# Substitutions in a nanobody designed against ribosomal protein uL22

The target is large ribosomal subunit protein uL22 from Parafrankia sp.: MADDLVDGLTRAGLPGAKATARYVHTSPTKARRVVDLVRGRSASEALDILRFAPQAASTDVYKVVASAVANAENNHNLDPATLWIGAAYVDEGPTLKRIRPRAQGRAYRIRKRTSHITVVVESREPVSTGAGARTTRRAR

The starting binder is a nanobody (VHH): DVQLQASGGGSVQAGGSLRLSCVASQNISGMHFVGWYRQVPGSQRERVALIFVEYITYAGSVEGRFTISRDNAKNSIYLQMNNLKPEDSAVYYCRAHRGDDYWGQGTQVTVSS

Predicted structure:
């Protein structure tokens, strides 16, 4: 969407970044099922889910999540450990039509749907000027 | 639980090189990212270099001089530091992350003029 980020802030008002893969060779329905698995999760949890998910589109979504995290770290110096998937969505791309010539000179068409996959990550570090609201990180 | 042991720091004259090593107690191949950070007294810890999935990033002040690498078979993370400058003096910490954060104890690097 055109306003996923304004002045480096997500719609939630948090520092963030996004990545979009355009013209991905997977149907929007298949891509959306995978994106739904990770929406709202931490980037770390999302990468684990996508790494082991069996769907073919998981590879494509994995790359987009990784790219969004890399953008956040490289361009805005955000700590990857603090990143969450604040938005994730799939737009329908053009349907690619392939013409297959034959020996008789007759052509026929094959239709391939494409997708545009967008992931927006945001940093969810608490900002506190007082002592009270911090959550102690679990040590394992 | 993963423990990281950093080593390879020391004193060196400007223009010299050092190679930092960080050995993990367990397999690091599943880590989402690994990296090196540094801290001088009175400042926040800053990223020096990071490997995230297929991406490698560097702080602008070290790009072209430092190279991060990892060897999953040896559970090790390395930082090759060339053409060292006095402003590179700091305690260097290795980091590995997969939901939980793991930090090395730090190794001091001191670069004299």
């Amino acid at each position: 969407m055109a306003d996923d980020l304004v002045d480096g802030l997500t719609r939630a008002g948090l520092p963030g970044a996004k990545a979009t893969a355009r013209y991905v060779h997977t149907s929007p329905t298949k891509a959306r099922r995978v994106v739904d698995l990770v929406r709202g999760r931490s980037a770390s949890e999302a990468l684990d889910i996508l790494r082991f998910a069996p769907q073919a589109a998981s590879t494509d979504v994995y790359k987009v999540v990784a790219s969004a995290v890399a953008n956040a770290e490289n361009n805005h110096n955000l700590d990857p450990a603090t990143l969450w998937i604040g938005a994730a969505y799939v737009d329908e791309g053009p349907t690619l039509k392939r013409i297959r010539p034959r020996a008789q000179g007759r052509a026929y068409r094959i239709r391939k749907r494409t997708s545009h996959i967008t992931v927006v990550v945001e940093s969810r570090e608490p900002v506190s000027t007082g002592a009270g609201a911090r959550t102690t990180r679990r040590a394992r | 639980d993963v423990q990281l042991q950093a080593s390879g720091g020391g004193s060196v004259q400007a223009g010299g090189s050092l190679r930092l090593s960080c050995v993990a107690s367990q397999n690091i191949s599943g880590m989402h990212f690994v990296g090196w950070y540094r801290q001088v007294p009175g400042s926040q810890r800053e990223r020096v270099a990071l490997i995230f999935v297929e991406y490698i990033t560097y702080a602008g002040s070290v790009e072209g001089r430092f190279t991060i690498s990892r060897d999953n078979a040896k559970n090790s993370i390395y930082l090759q530091m060339n053409n060292l400058k006095p402003e590179d003096s700091a305690v260097y910490y290795c980091r590995a992350h997969r939901g939980d954060d793991y930090w090395g104890q730090g190794t001091q690097v001191t670069v004299s003029s």

The site is mostly helical. One stretch of the target presents Ser44, Leu47, Asp48 and Arg51. Another runs from Tyr62 through the small nonpolar side chains of Ala66, Val69 and Ala70 to Glu73 and Asn74, with Asp79, Pro80 and Ala81 just beyond. Both chains are numbered sequentially, so nanobody positions do not follow an antibody numbering scheme.

All the structures and binding changes described here come from computation, and none has been observed experimentally. Each mutant is made from, and compared with, the best design so far, which we call the reference.

## 1. Phenylalanine 52 to leucine

Changing the binder's phenylalanine 52 to leucine, in CDR2, is predicted to improve binding greatly. The phenyl ring lies against target Leu47, Ala66 and Val69. With leucine the nanobody settles differently, and the side chain keeps Val69 while exchanging its other partners for Ala70 and Pro80. A smaller aliphatic group probably fits this nonpolar surface more comfortably than a flat ring. This mutant becomes the reference.

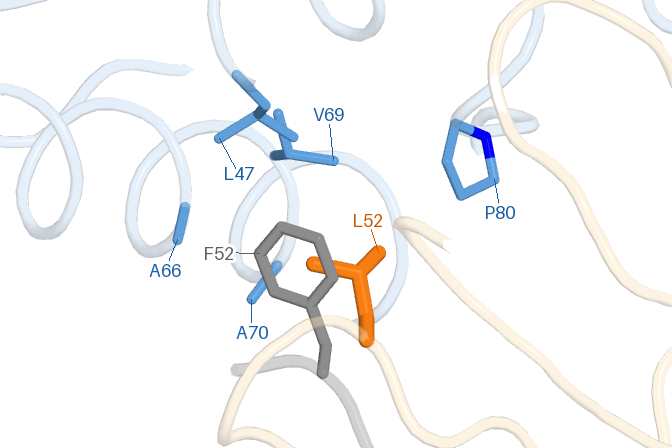
Phenylalanine 52 to leucine, with the old side chain in gray, the new one in orange, and target Leu47, Ala66, Val69, Ala70 and Pro80 in blue. The close-ups each come from a single predicted structure, whose polar contacts are dashed; the discussion ignores those that don't recur across predictions.

## 2. Valine 53 to phenylalanine

Next door in CDR2, valine 53 to phenylalanine is predicted to be deleterious. Valine rests on target Tyr62 and Ala66, whereas the ring keeps Ala66 and trades Tyr62 for Leu47. Binder Leu52 also loses target Pro80, which suggests that the extra bulk disturbs the loop's fit. Valine stays.

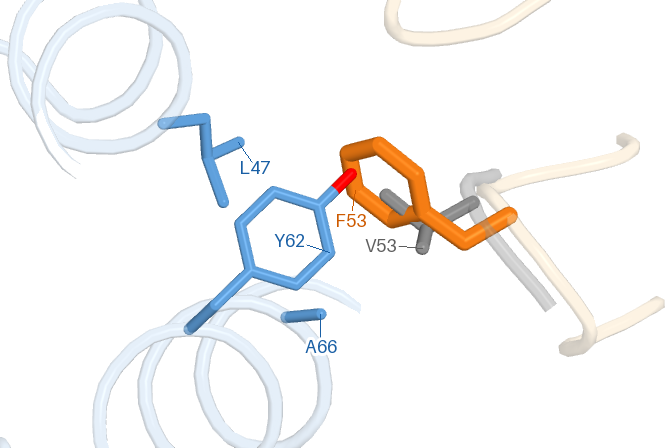
Valine 53 to phenylalanine, beside target Leu47, Tyr62 and Ala66.

## 3. Tyrosine 55 to asparagine and aspartate 101 to tryptophan

This mutant combines tyrosine 55 to asparagine in CDR2 with aspartate 101 to tryptophan in CDR3, and computed binding goes down sharply. In the reference, Tyr55 covers target Ala66, Ser67 and Ala70, while Asp101 has no consistent partner on the target. The mutant cannot be placed reliably, so its contacts are unknown. Losing the ring is a plausible cost, but the tryptophan could also be responsible. Neither substitution is kept.

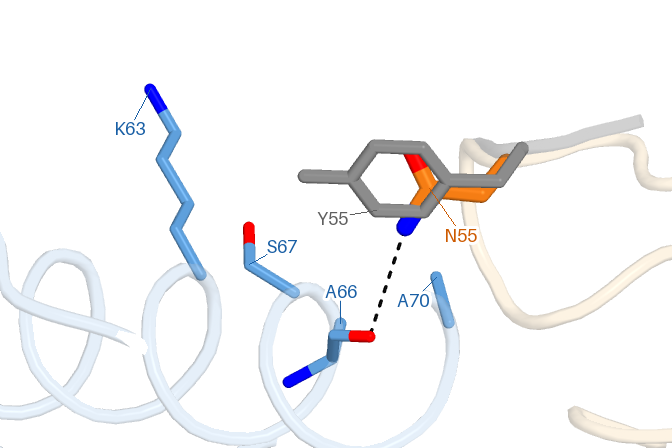
Tyrosine 55 to asparagine, with target Lys63, Ala66, Ser67 and Ala70.

## 4. Histidine 32 to tyrosine

In CDR1, histidine 32 to tyrosine is predicted to impair binding severely. The imidazole hydrogen-bonds to target Ser44, including its backbone, and to Asp48, and it also leans on Leu47. Tyrosine still touches Ser44 and Asp48 but makes none of those bonds. The nanobody moves, separating its Leu52, Val53 and Thr57 from target Pro80, Ala66 and Asn74, respectively. Histidine's compact ring and polar nitrogens seem to help position the whole binder, and it is retained.

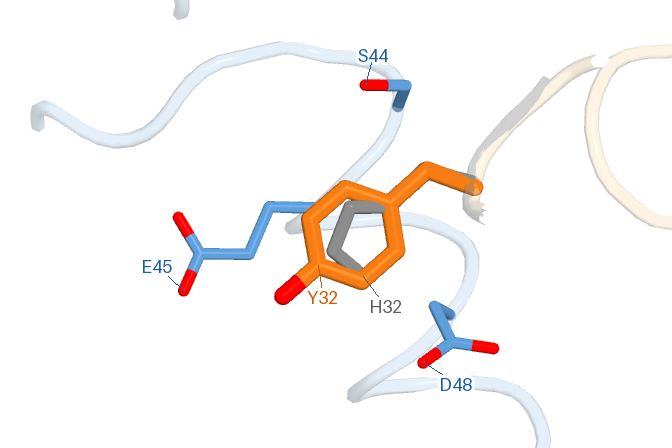
Histidine 32 to tyrosine near target Ser44, Glu45 and Asp48, with the old binder superposed on the new arrangement.

## 5. Tyrosine 58 to glutamine and glycine 99 to phenylalanine

Together, tyrosine 58 to glutamine in CDR2 and glycine 99 to phenylalanine in CDR3 are predicted to be beneficial. Tyr58 has no stable contact, and glutamine only grazes target Asn74. Gly99 offers a backbone hydrogen bond to target Ser44, while phenylalanine instead lays a ring across Ser44, Glu45 and Asp48.

Binder His97 and the backbone of Arg98 now hydrogen-bond to Ser44, and Arg98 is no longer close to the like charge of target Arg51. Framework Arg47 gains a hydrogen bond to the backbone of target Glu73. The larger local change is at position 99, but neither substitution is tested alone, so the gain belongs to the pair. Both enter the reference.

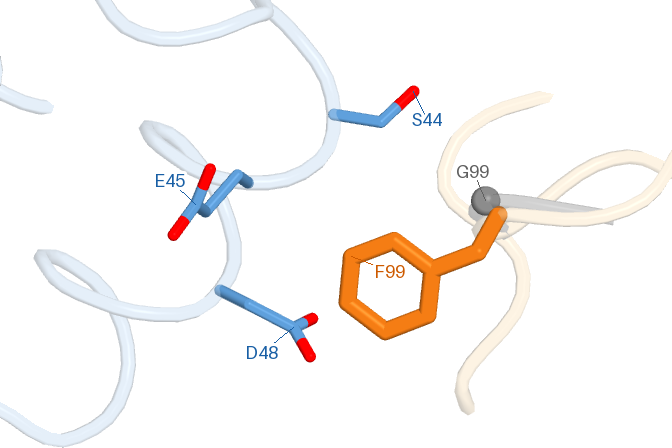
Glycine 99 to phenylalanine, beside target Ser44, Glu45 and Asp48.

## 6. Leucine 50 to arginine

Computed binding falls steeply with leucine 50 to arginine in CDR2. Leucine sits against target Glu73 and Pro80. Arginine forms a salt bridge with Glu73 but gives up that packing, and binder Leu52 loses Pro80 too. Binder Arg47 and Thr57 lose hydrogen bonds to Glu73, although Thr57 finds one to target Asn74. The new charge apparently disrupts a glutamate that already has good partners, so leucine remains.

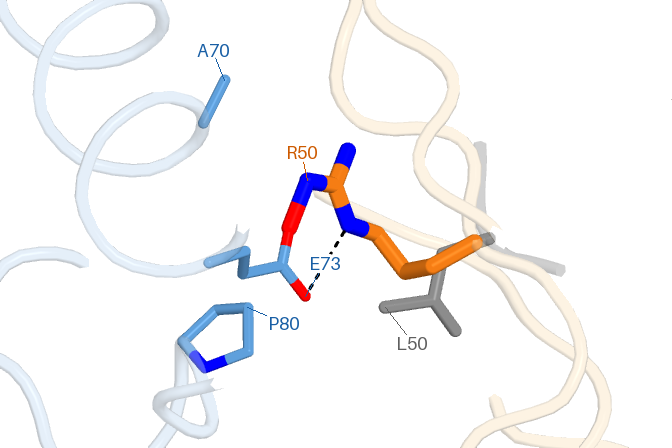
Leucine 50 to arginine, with target Ala70, Glu73 and Pro80.

## 7. Arginine 95 to tyrosine

Arginine 95 to tyrosine, at the base of CDR3, is predicted to be strongly deleterious. Arginine makes a salt bridge with target Asp79, which an uncharged phenol cannot reproduce. No dependable arrangement of the mutant complex emerges, so the details are uncertain, but the charge pair is probably an important anchor. The reference keeps its arginine.

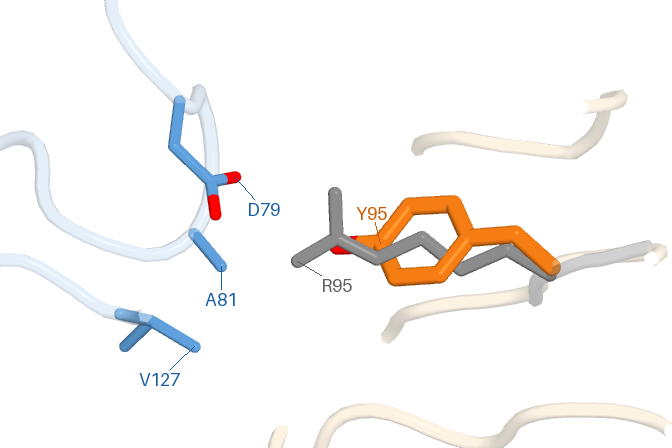
Arginine 95 to tyrosine near target Asp79, Ala81 and Val127, with the mutant superposed on the reference arrangement.

## 8. Glycine 30 to threonine and tyrosine 55 to glutamate

Pairing glycine 30 to threonine in CDR1 with tyrosine 55 to glutamate is predicted to impair binding. Gly30 only brushes target Arg51, whereas Thr30 hydrogen-bonds to it through the main chain. Glu55 keeps target Ala70 but loses the ring's contacts with Ala66 and Ser67, and binder Arg47 loses its bond to the Glu73 backbone. A carboxylate seems a poor cover for this largely nonpolar patch, though the two effects cannot be separated. Both substitutions are dropped.

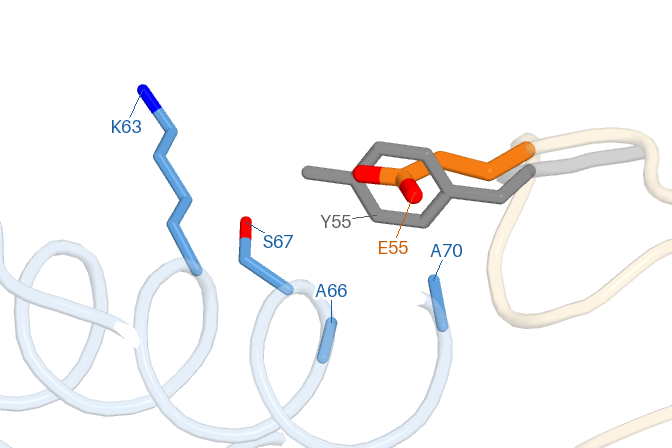
Tyrosine 55 to glutamate, with target Lys63, Ala66, Ser67 and Ala70.

## 9. Tyrosine 55 to histidine

On its own, tyrosine 55 to histidine is predicted to be neutral. The imidazole covers target Ala66, Ser67 and Ala70 as tyrosine does and adds a hydrogen bond to Ser67. Binder Arg47 also gains one to target Asn77. These bonds bring no clear advantage, which suggests that a flat ring over the helix matters more. Tyrosine stays.

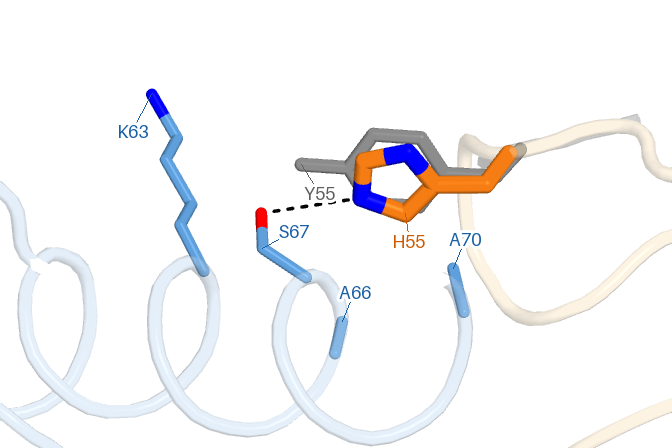
Tyrosine 55 to histidine, with target Lys63, Ala66, Ser67 and Ala70.

## 10. Leucine 52 to aspartate

With leucine 52 to aspartate, computed binding goes down by a wide margin. Leucine contacts target Val69, Ala70 and Pro80. Aspartate keeps Val69 and hydrogen-bonds to the Ala70 backbone, but it loses Pro80 and brings its negative charge up against Glu73. The salt bridge between binder Arg47 and that glutamate disappears.

Binder Phe33 shifts from target Ala81 toward Leu47 and Val69, and Thr57 reaches Ala70. These new contacts evidently do not offset the likely costs of repulsion and of burying a carboxylate. The substitution is discarded.

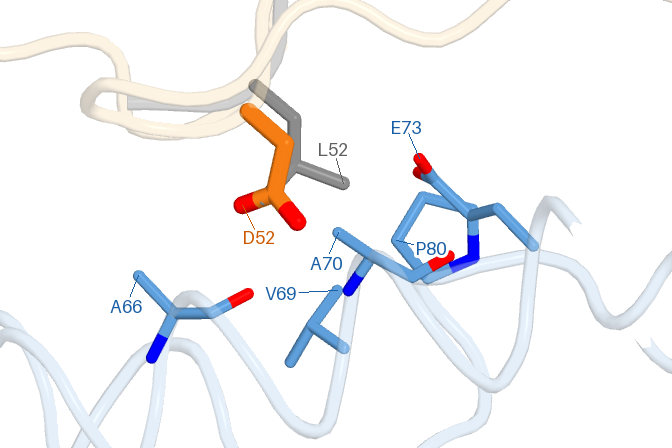
Leucine 52 to aspartate, among target Ala66, Val69, Ala70, Glu73 and Pro80.

## 11. Leucine 52 to isoleucine

At the same position, leucine 52 to isoleucine is predicted to improve binding. Isoleucine keeps target Val69 and Ala70 and touches Glu73 in place of Pro80, this time without a charge. Binder Thr57 also comes to rest on Ala70. Since the two side chains are isomers, the gain probably reflects shape, with branching nearer the backbone suiting the helix surface. Ile52 is carried forward.

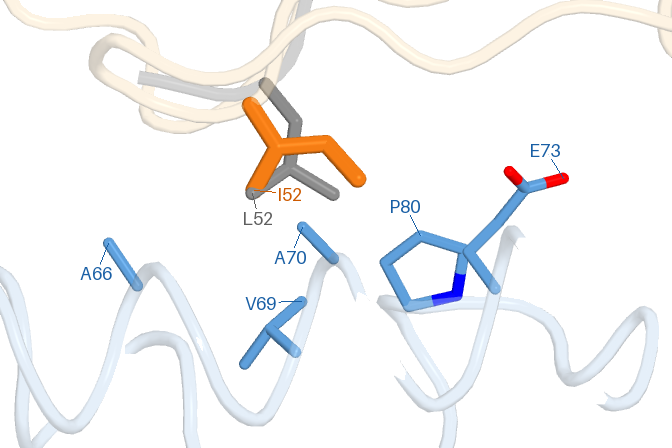
Leucine 52 to isoleucine, among target Ala66, Val69, Ala70, Glu73 and Pro80.

## 12. Glycine 30 to alanine

Glycine 30 to alanine leaves computed binding essentially unchanged. Both residues make only glancing contact with target Arg51, so the methyl group seems to have little to gain or disturb. The reference stands.

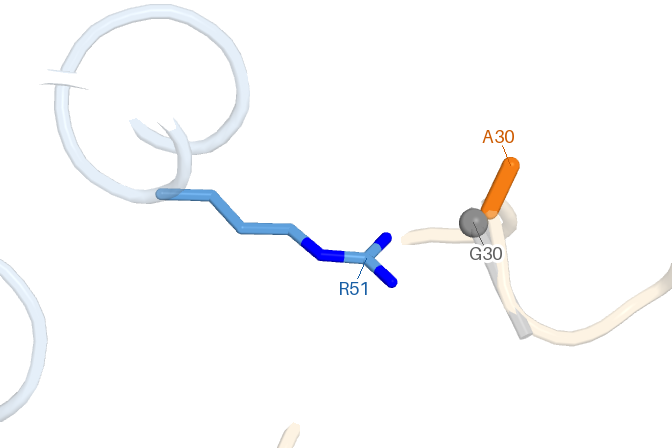
Glycine 30 to alanine, near target Arg51.

## 13. Glutamate 54 to tryptophan

In CDR2, glutamate 54 to tryptophan is predicted to be neutral. Glutamate just reaches target Lys63, while the indole lies against both Tyr62 and Lys63. The contacts do not explain why the added packing brings no benefit. Glutamate is kept.

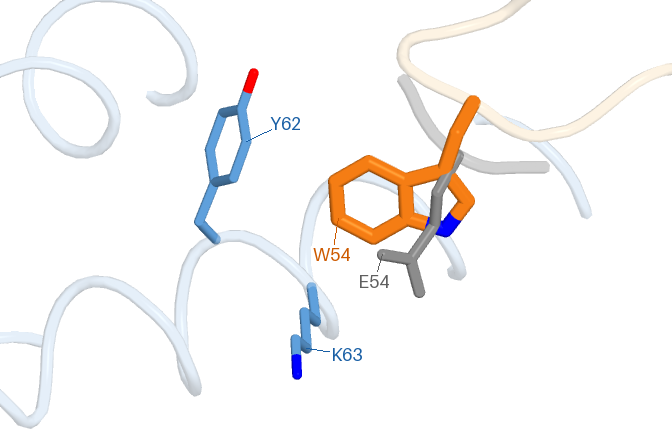
Glutamate 54 to tryptophan, beside target Tyr62 and Lys63.

## 14. Glycine 30 to histidine and phenylalanine 33 to leucine

Combining glycine 30 to histidine with phenylalanine 33 to leucine, both in CDR1, makes little difference to computed binding. His30, like glycine, skims target Arg51. Phe33 touches target Pro80 and Ala81, and leucine keeps only Pro80. Binder Leu50 loses Pro80, while His32 gains a hydrogen bond to target Asp48. Small gains and losses may cancel, and neither substitution is adopted.

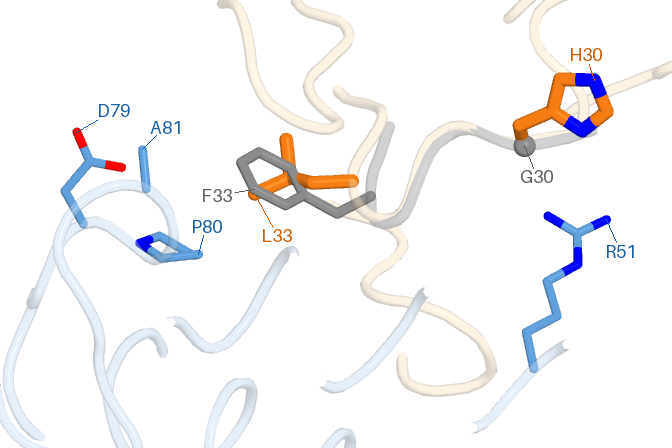
Glycine 30 to histidine and phenylalanine 33 to leucine, with target Arg51, Asp79, Pro80 and Ala81.

## 15. Glycine 30 to glutamine

Glycine 30 to glutamine is predicted to neither improve nor impair binding appreciably. Despite its length and polar amide, glutamine engages target Arg51 no more than glycine does, as might be expected at the rim of an interface. Glycine remains.

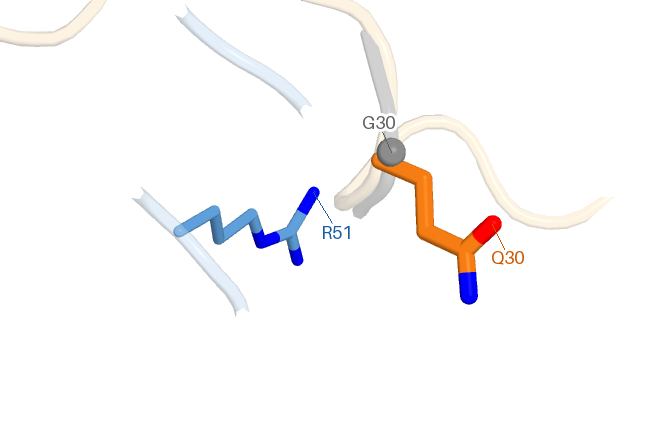
Glycine 30 to glutamine, near target Arg51.

## What this target wants from a binder

The best design overall is mutant 11: DVQLQASGGGSVQAGGSLRLSCVASQNISGMHFVGWYRQVPGSQRERVALIIVEYITQAGSVEGRFTISRDNAKNSIYLQMNNLKPEDSAVYYCRAHRFDDYWGQGTQVTVSS

It differs from the start by Ile52, Gln58 and Phe99. Its interface is modelled with confidence, and it is predicted to bind far better than the starting nanobody.

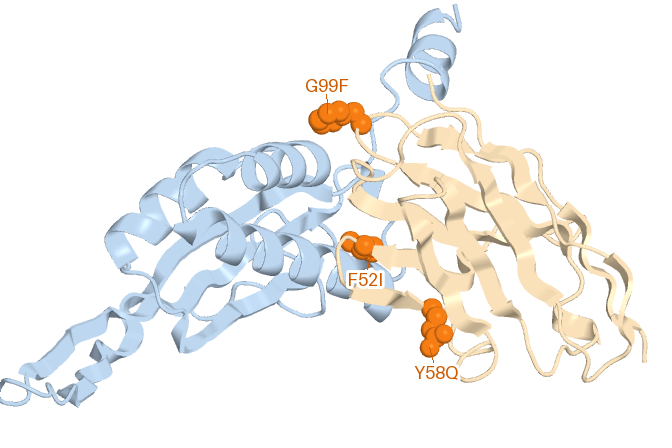
The final complex, with the target in pale blue, the binder in pale orange and the side chains that differ from the start as orange spheres.

The predictions favor compact hydrophobic side chains against the target helix bearing Ala66, Val69 and Ala70. Binder position 52 does best with isoleucine, followed by leucine, and valine is preferred to phenylalanine at 53. Leu50 packs against target Glu73 and Pro80, and position 55 appears to suit a ring, either tyrosine or histidine.

Around this core, the favored design pairs binder Arg47 with target Glu73, Arg95 with Asp79, and Arg98 with Asp48, although only Arg95 is tested by substitution. Binder His32 supplies a small hydrogen-bonding ring at target Ser44, with Phe99 packed nearby, whose predicted benefit is established only together with Gln58.

The predictions argue against arginine at 50, aspartate at 52, larger rings at 32 or 53, and losing the positive charge at 95. Positions 30 and 54 tolerate the single substitutions tried but offer no computed gain. An added salt bridge or hydrogen bond is unlikely to help here if it costs the packing and polar contacts already in place.